Ranking antibody variants against a stress-response A/B barrel protein

The target was a stress-response A/B barrel domain-containing protein from Bacillota: MVKHIVLWKLKKAQSDNAAGIAASLRSRFKALLGIVDGLTAIDVGVNYNGGEYDLCLVADFTDKKAQEAYQTHPEHLKIKELVHQVICGRTSFDYEYTA

The starting antibody Fv, with its heavy chain (HC) and light chain (LC) each numbered sequentially, was: VH: EVQLVESGGGLVQPGGSLRLSCAASGFTISLLIMNWVRQAPGKGLEWVGEIRNLPPNITTHYAESVKGRFTISRDDSKNSLYLQMNSLKTEDTAVYYCARLASLYSFPEGEYGVEAPWGQGTTVTVSS VL: DIVMTQTPLSLSVTPGQPASISCKSSQSVLGDGDVNFLNWVLQKPGQSPQRLIYEASNRASGVPDRFSGSGSGTDFTLKISRVEAEDVGVYYCMQDLSLSTFGQGTKLEIK

The predicted pose of the binder on its target:
Amino acid sequence: MVKHIVLWKLKKAQSDNAAGIAASLRSRFKALLGIVDGLTAIDVGVNYNGGEYDLCLVADFTDKKAQEAYQTHPEHLKIKELVHQVICGRTSFDYEYTA
Amino acid sequence: EVQLVESGGGLVQPGGSLRLSCAASGFTISLLIMNWVRQAPGKGLEWVGEIRNLPPNITTHYAESVKGRFTISRDDSKNSLYLQMNSLKTEDTAVYYCARLASLYSFPEGEYGVEAPWGQGTTVTVSS
Amino acid sequence: DIVMTQTPLSLSVTPGQPASISCKSSQSVLGDGDVNFLNWVLQKPGQSPQRLIYEASNRASGVPDRFSGSGSGTDFTLKISRVEAEDVGVYYCMQDLSLSTFGQGTKLEIK
Repeated sequence: MVKHIVLWKLKKAQSDNAAGIAASLRSRFKALLGIVDGLTAIDVGVNYNGGEYDLCLVADFTDKKAQEAYQTHPEHLKIKELVHQVICGRTSFDYEYTA
Repeated sequence: EVQLVESGGGLVQPGGSLRLSCAASGFTISLLIMNWVRQAPGKGLEWVGEIRNLPPNITTHYAESVKGRFTISRDDSKNSLYLQMNSLKTEDTAVYYCARLASLYSFPEGEYGVEAPWGQGTTVTVSS
Repeated sequence: DIVMTQTPLSLSVTPGQPASISCKSSQSVLGDGDVNFLNWVLQKPGQSPQRLIYEASNRASGVPDRFSGSGSGTDFTLKISRVEAEDVGVYYCMQDLSLSTFGQGTKLEIK
């Protein structure tokens, strides 16, 4: 199993709409379930407890190859374009685990 | 070919109204941040406002000089952007452009076929 | 609003010579990963504006390599290594970290 964690920092003009942006992205990312092979769970959350980043994506994959294929999947790339119009920072962390 | 085409400019008296259109071809505007920018005669570029569609909400932002008088909208079925201008003033005289201004954070131009086009402009003259 | 200030506002250059335009922002336009939300736009005489540079230093598609952008945070420079007759026009810097704002423009002329 693979966990994929991404943190996003919103552009200044967008920062007051974090909840609205998160709701839109959550709906779009959840629509990838059943479309992207090996994607088993995905969610988007709003940071409530301070710090540098505004949004978080957490996704689970069956293996490293599934996570790698997700990165270039056409339906994911459409969502990536939306994200990259509104962010000014991104960091990620991937780890393996036993279900 | 990626293209934006503005229309609807003309001569109007102070206090009047005018609606500008921007038709996009070669790409779909429905999920993009789209902008209106104007240029008064002999002056520089001035941002007028933006519209974005991140469902469930469409949001707009405006320059202070036009806030409350101008409204940006769009029609996804026509792949078109609009600028409704009310209570026009002589200082609103300009060429009006629609444009895609936002750069994509760490996203190489062309990776997803995204260009930053400007239209040819449409002239609005507010005069008595 | 982030105020963009260009210098000089007018520039007259002998063909084949270099040109340099400065742009300063009232607030940092730097994002994470050293990505600056700073663009350069050229408006040639009688034409619509066109983007030359995005993210401070990346040339847009079809822009000659004699154009280069540099800088970070609040201080940015556009350089033309050898000015050609077709480079005549008005150059604007523009930021898109916040609601977009433009510099005043720098008019480039040939001597």

All structures and binding effects here are model predictions, and experiments might show otherwise.

The first candidate carried HC F107L in CDR-H3, where phenylalanine lay against target K80 and H84. The mutation rendered the binder far stickier in the prediction, and this candidate became the parent. Leucine kept both contacts, while HC Y112 gained packing and a hydrogen bond with target K80, and HC L31 reached target K78. The smaller side chain may have let its neighbours settle closer to this helix.

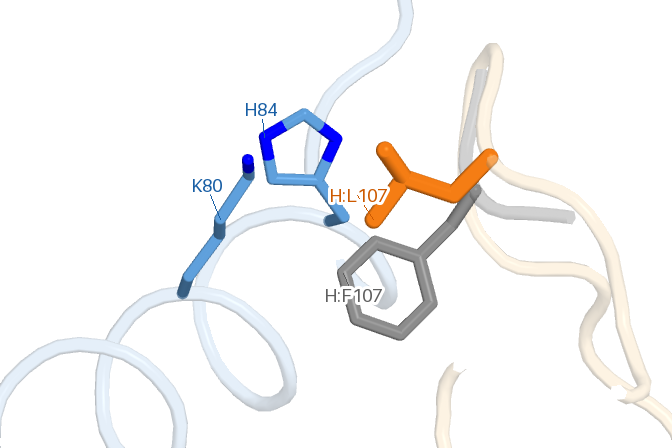
HC F107L is shown with the old side chain in gray, the new one in orange, and target K80 and H84 in blue. Each close-up shows one of several predicted models, with close polar atoms joined by dashes; the text counts only contacts that most of the models share.

HC N57S changed a CDR-H2 asparagine that only grazed target N17 and G20. Applied to the parent, it yielded a binder predicted to be about equivalent, and was not kept. Serine made no lasting contact, and there was probably little to lose here.

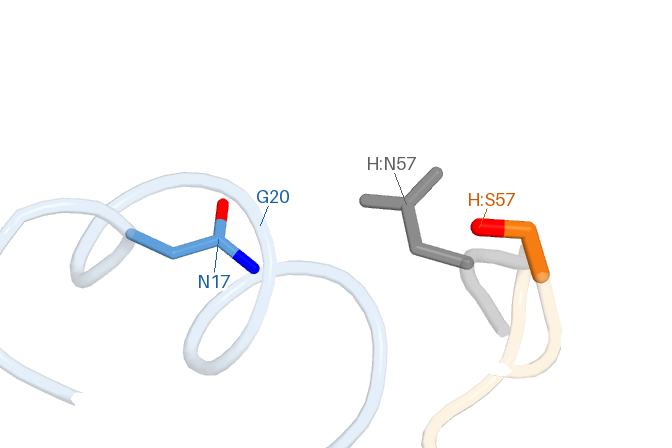
HC N57S is shown with target N17 and G20.

HC L107Y replaced the leucine resting on target K80 and H84. Under this mutation, predicted affinity went down, so leucine stayed. Tyrosine touched the same residues, but HC Y112 no longer packed against target K80, and LC D32 traded its salt bridge with target K9 for a hydrogen bond to target Y53. Both aromatic residues had ranked below leucine, suggesting that a ring fitted this spot less well.

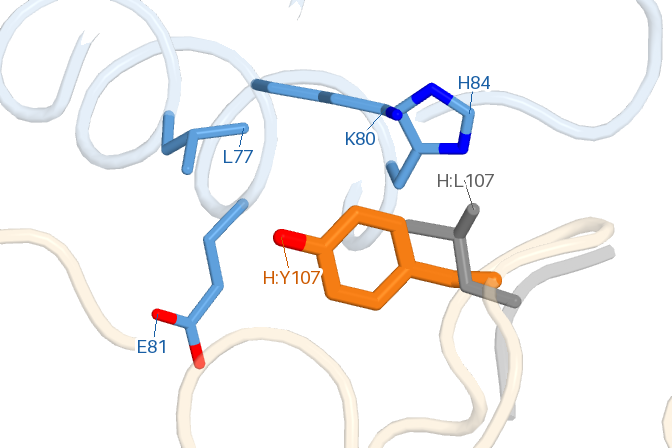
HC L107Y is shown with target L77, K80, E81 and H84.

HC R52F replaced a CDR-H2 arginine that lay against target Q14 and hydrogen-bonded to it. Compared with the parent, its modelled binding was judged far better, and it became the new parent. Phenylalanine packed against target L82 and V86. Nearby, HC L54 met target S24, HC T59 hydrogen-bonded to target N17, and HC L31 shifted from target K78 to R28. Covering a hydrophobic patch was probably worth more than the arginine's polar contact, which had to compete with water.

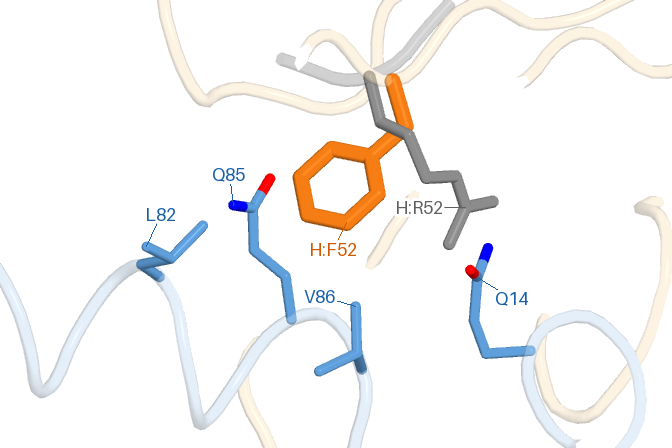
HC R52F is shown with target Q14, L82, Q85 and V86.

LC V35I enlarged a CDR-L1 valine that had no stable contact with the target. In the model, this left the binder about as sticky as before, and the parent was retained. Isoleucine made no stable contact either, so its extra carbon presumably had no target surface to cover.

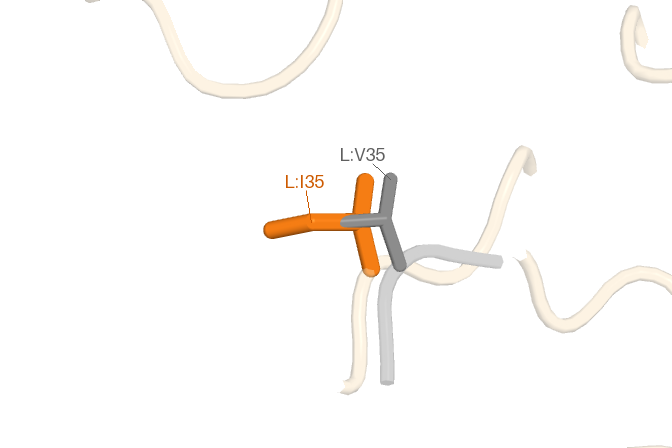
LC V35I is shown, with no target residue close enough to draw.

HC P55A altered a CDR-H2 proline whose backbone hydrogen-bonded to target S24. It yielded a binder with much the same computed affinity and was set aside. Alanine only brushed target S24 and R28, and HC L31 lost its packing against target R28. These contacts apparently contributed little on balance.

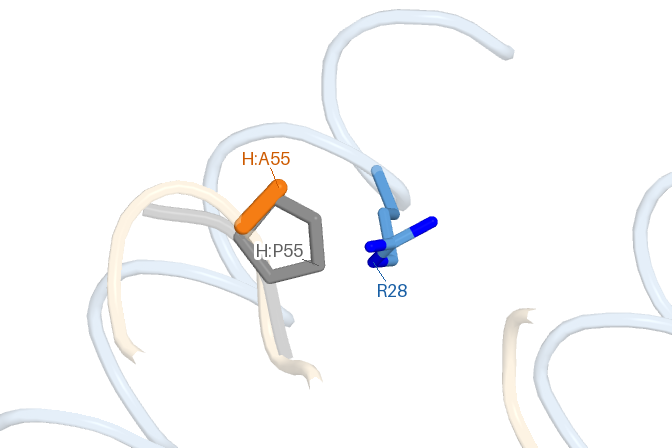
HC P55A is shown with target R28.

HC Y105K changed a CDR-H3 tyrosine that lay across target I87, C88 and G89 and made backbone hydrogen bonds with target H84. Predicted affinity fell sharply, and tyrosine stayed. Lysine packed only against target H84, without the hydrogen bonds. Neighbouring HC L104 came away from target E81, H84 and Q85, although HC H61 gained contact with target A13. The broad ring probably anchored the loop in a way that a flexible, charged chain could not.

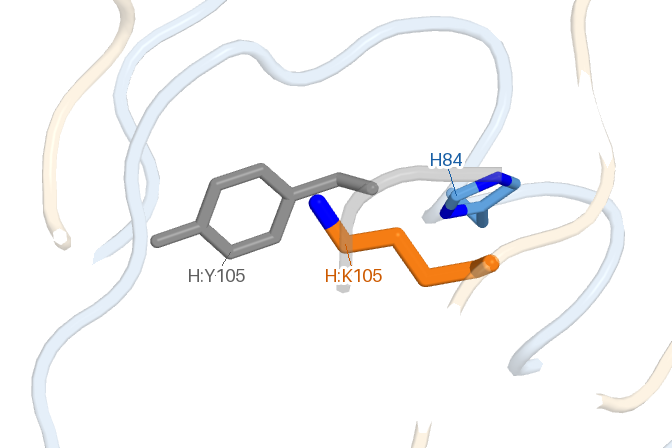
HC Y105K is shown with target H84, with the old binder laid onto the new pose.

The next candidate combined HC N57S with LC S98Y in CDR-L3. The asparagine had lightly touched target G20, and the LC serine had skimmed target K12 and A13. Set against the parent, its predicted binding was judged better, and both mutations were carried forward. HC S57 only grazed target N17 and G20, whereas LC Y98 packed against target K12. LC L97 added packing against target K11 and a backbone hydrogen bond with target A13, while HC S103 gained a backbone hydrogen bond to target K11 and LC D96 lost one. Because HC N57S alone had been neutral in an earlier parent, the tyrosine was the likelier contributor, perhaps by laying its ring along the lysine's hydrocarbon stem.

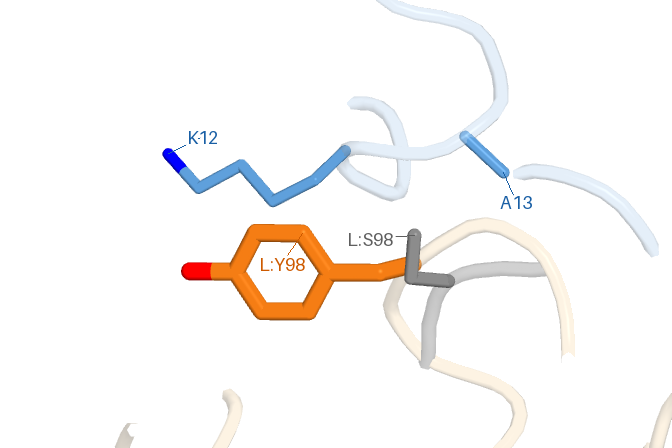
LC S98Y is shown with target K12 and A13.

LC D96Y and LC L97Y were made together. The aspartate had formed a salt bridge with target K11. The leucine had packed against target K11, K12 and C88 and paired its backbone with those of target K12 and A13. The two mutations rendered the binder far less sticky in the prediction and were dropped. Both tyrosines made only glancing contacts, the salt bridge and backbone pairing disappeared, and LC L99 lost target A13. Lost charge, crowding by the rings or both could have been responsible.

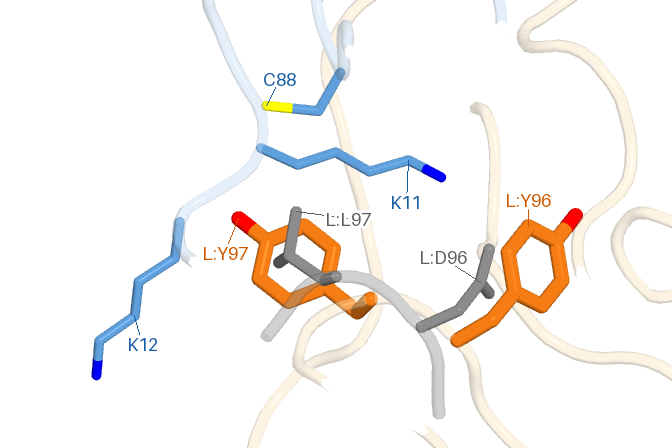
LC D96Y and LC L97Y are shown with target K11, K12 and C88.

Another candidate paired HC L31Y in CDR-H1 with LC F37Y in CDR-L1. The leucine had touched target R28 and made a backbone hydrogen bond to target Q85, while the phenylalanine had rested on target K11 and C88. The pair yielded a binder predicted to be far looser, so the parent stood. HC Y31 kept the backbone bond but left target R28 to pack against E81 and L82, hydrogen-bonding to E81. LC Y37 kept the same partners. These contacts did not explain the drop, and neither mutation could be singled out.

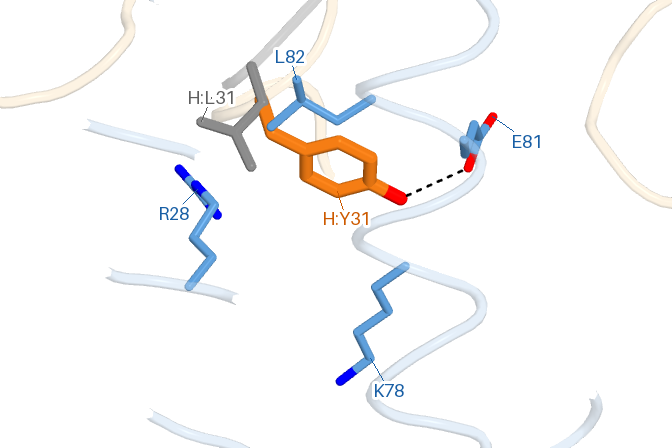
HC L31Y is shown with target R28, K78, E81 and L82.

LC L97H and LC L99I changed two CDR-L3 leucines, the first lying against target K11, K12 and C88, the second against target A13. Under these mutations, computed affinity held steady, and neither was adopted. Both new residues kept those contacts, histidine preserved the backbone pairing with target K12 and A13, and HC F52 also touched target Q14. Keeping the backbone in register may have mattered more than having leucine itself.

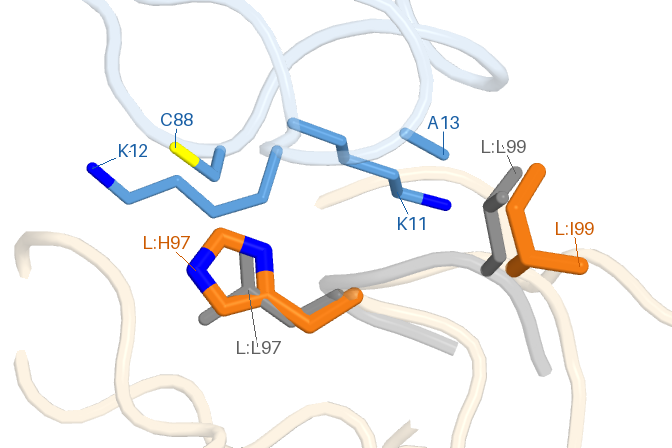
LC L97H and LC L99I are shown with target K11, K12, A13 and C88.

HC Y105V was combined with HC L107Q. The tyrosine had covered target I87, C88 and G89 and hydrogen-bonded to target H84, while the leucine had sat on target K80 and H84. Modelled binding was judged far worse than that of the parent, which was retained. Valine merely brushed target H84 and I87, glutamine moved to target R90, and HC L104 lost target Q85. Shrinking one side chain and making the other polar probably unseated the loop, though their shares could not be separated.

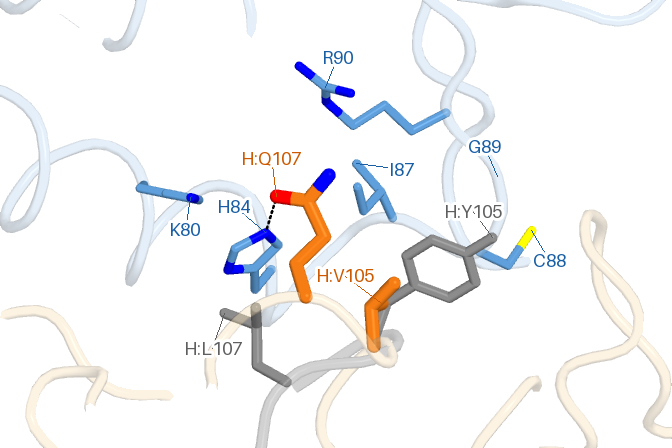
HC Y105V and HC L107Q are shown with target K80, H84, I87, C88, G89 and R90.

HC Y105N changed only that tyrosine, with its bonds to target H84 and its packing from I87 to G89. This made the binder less sticky in the model, and it was not kept. Asparagine found no lasting contact. HC L104 lost target H84 and HC F52 lost target L82, although HC Y112 and G113 gained backbone hydrogen bonds to target E81. Like lysine and valine, asparagine lacked the flat aromatic surface that seemed to hold this position in place.

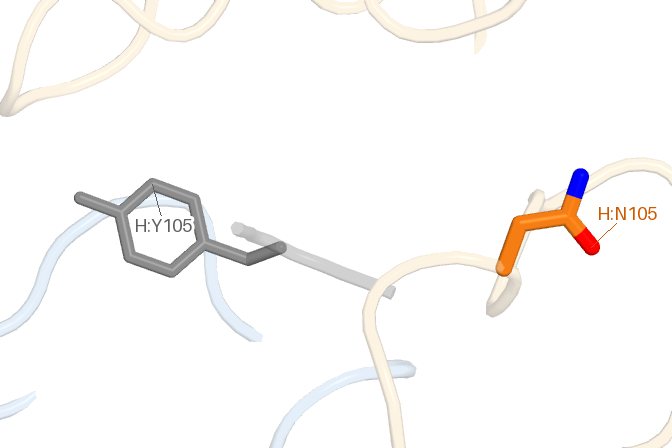
HC Y105N is shown with the old binder laid onto the new pose and no target residue close enough to draw.

LC Y98L replaced the tyrosine lying against target K12. Applied to the parent, it yielded a binder expected to be looser, so tyrosine remained. Leucine still touched that lysine, but target K11 lost its salt bridge with LC D96, its packing with LC L97 and its hydrogen bond with HC S103, while regaining a backbone bond with LC D96. The ring may therefore have helped to organize the surrounding contacts.

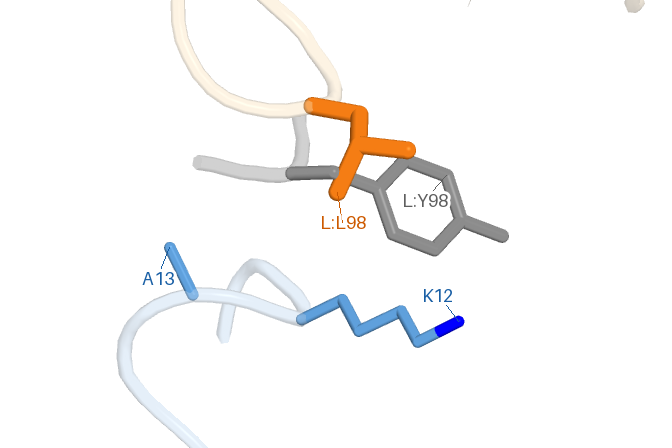
LC Y98L is shown with target K12 and A13.

LC L99I, on its own, changed the leucine touching target A13. Predicted affinity held about steady, and the parent was unchanged. Isoleucine kept the contact, and HC F52 again reached target Q14. Either aliphatic side chain seemed adequate, which also suggested that LC L97H had been roughly neutral in the earlier pair.

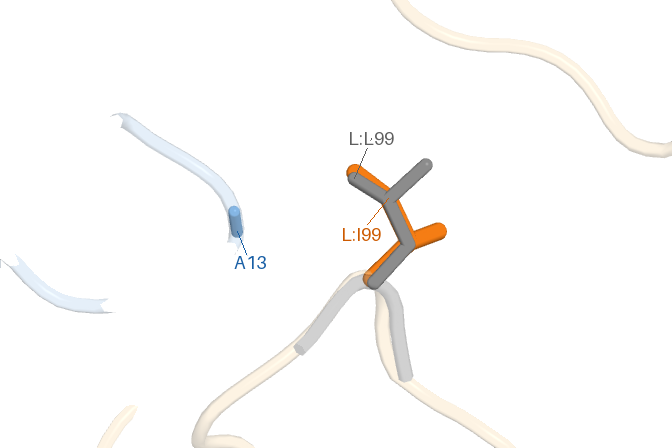
LC L99I is shown with target A13.

The best design overall carried HC R52F, HC N57S, HC F107L and LC S98Y. Its predicted binding was far better than that of the starting design, and its interface was modelled with confidence.

Its sequence was: VH: EVQLVESGGGLVQPGGSLRLSCAASGFTISLLIMNWVRQAPGKGLEWVGEIFNLPPSITTHYAESVKGRFTISRDDSKNSLYLQMNSLKTEDTAVYYCARLASLYSLPEGEYGVEAPWGQGTTVTVSS VL: DIVMTQTPLSLSVTPGQPASISCKSSQSVLGDGDVNFLNWVLQKPGQSPQRLIYEASNRASGVPDRFSGSGSGTDFTLKISRVEAEDVGVYYCMQDLYLSTFGQGTKLEIK

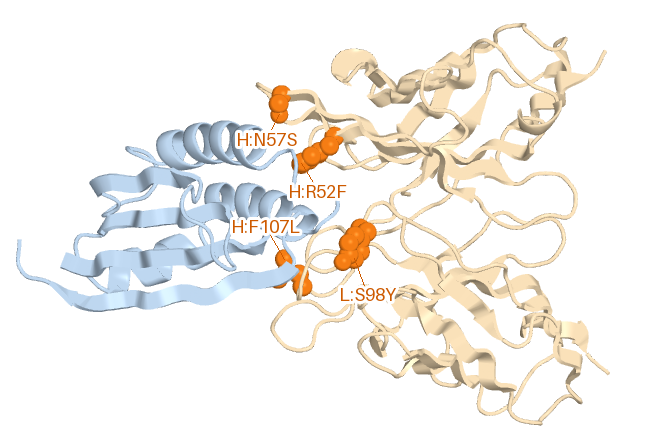
The whole final complex is shown with the target in pale blue, the binder in pale orange and the side chains that differ from the start as orange spheres.

Against this target, the predictions favored a heavy chain that matched each patch of surface in shape. That meant phenylalanine at HC 52 against hydrophobic target I21, L82 and V86, leucine at HC 107 against target K80 and H84, and tyrosine at HC 105 across target I87, C88 and G89, with its backbone bonded to target H84. On the light chain, they favored an aromatic ring at LC 98 beside target K12, in a loop that kept the salt bridge from acidic LC D96 to target K11 and the backbone pairing of LC 97 with target K12 and A13.

The modest changes tried at HC 55, HC 57, LC 35 and LC 99 made little predicted difference. The predictions argued against arginine at HC 52, an aromatic ring at HC 107, and removing the ring at HC 105 or LC 98. They also disfavored introducing tyrosines together at LC 96 and 97, or at HC 31 and LC 37, although those mutations were assessed only as pairs.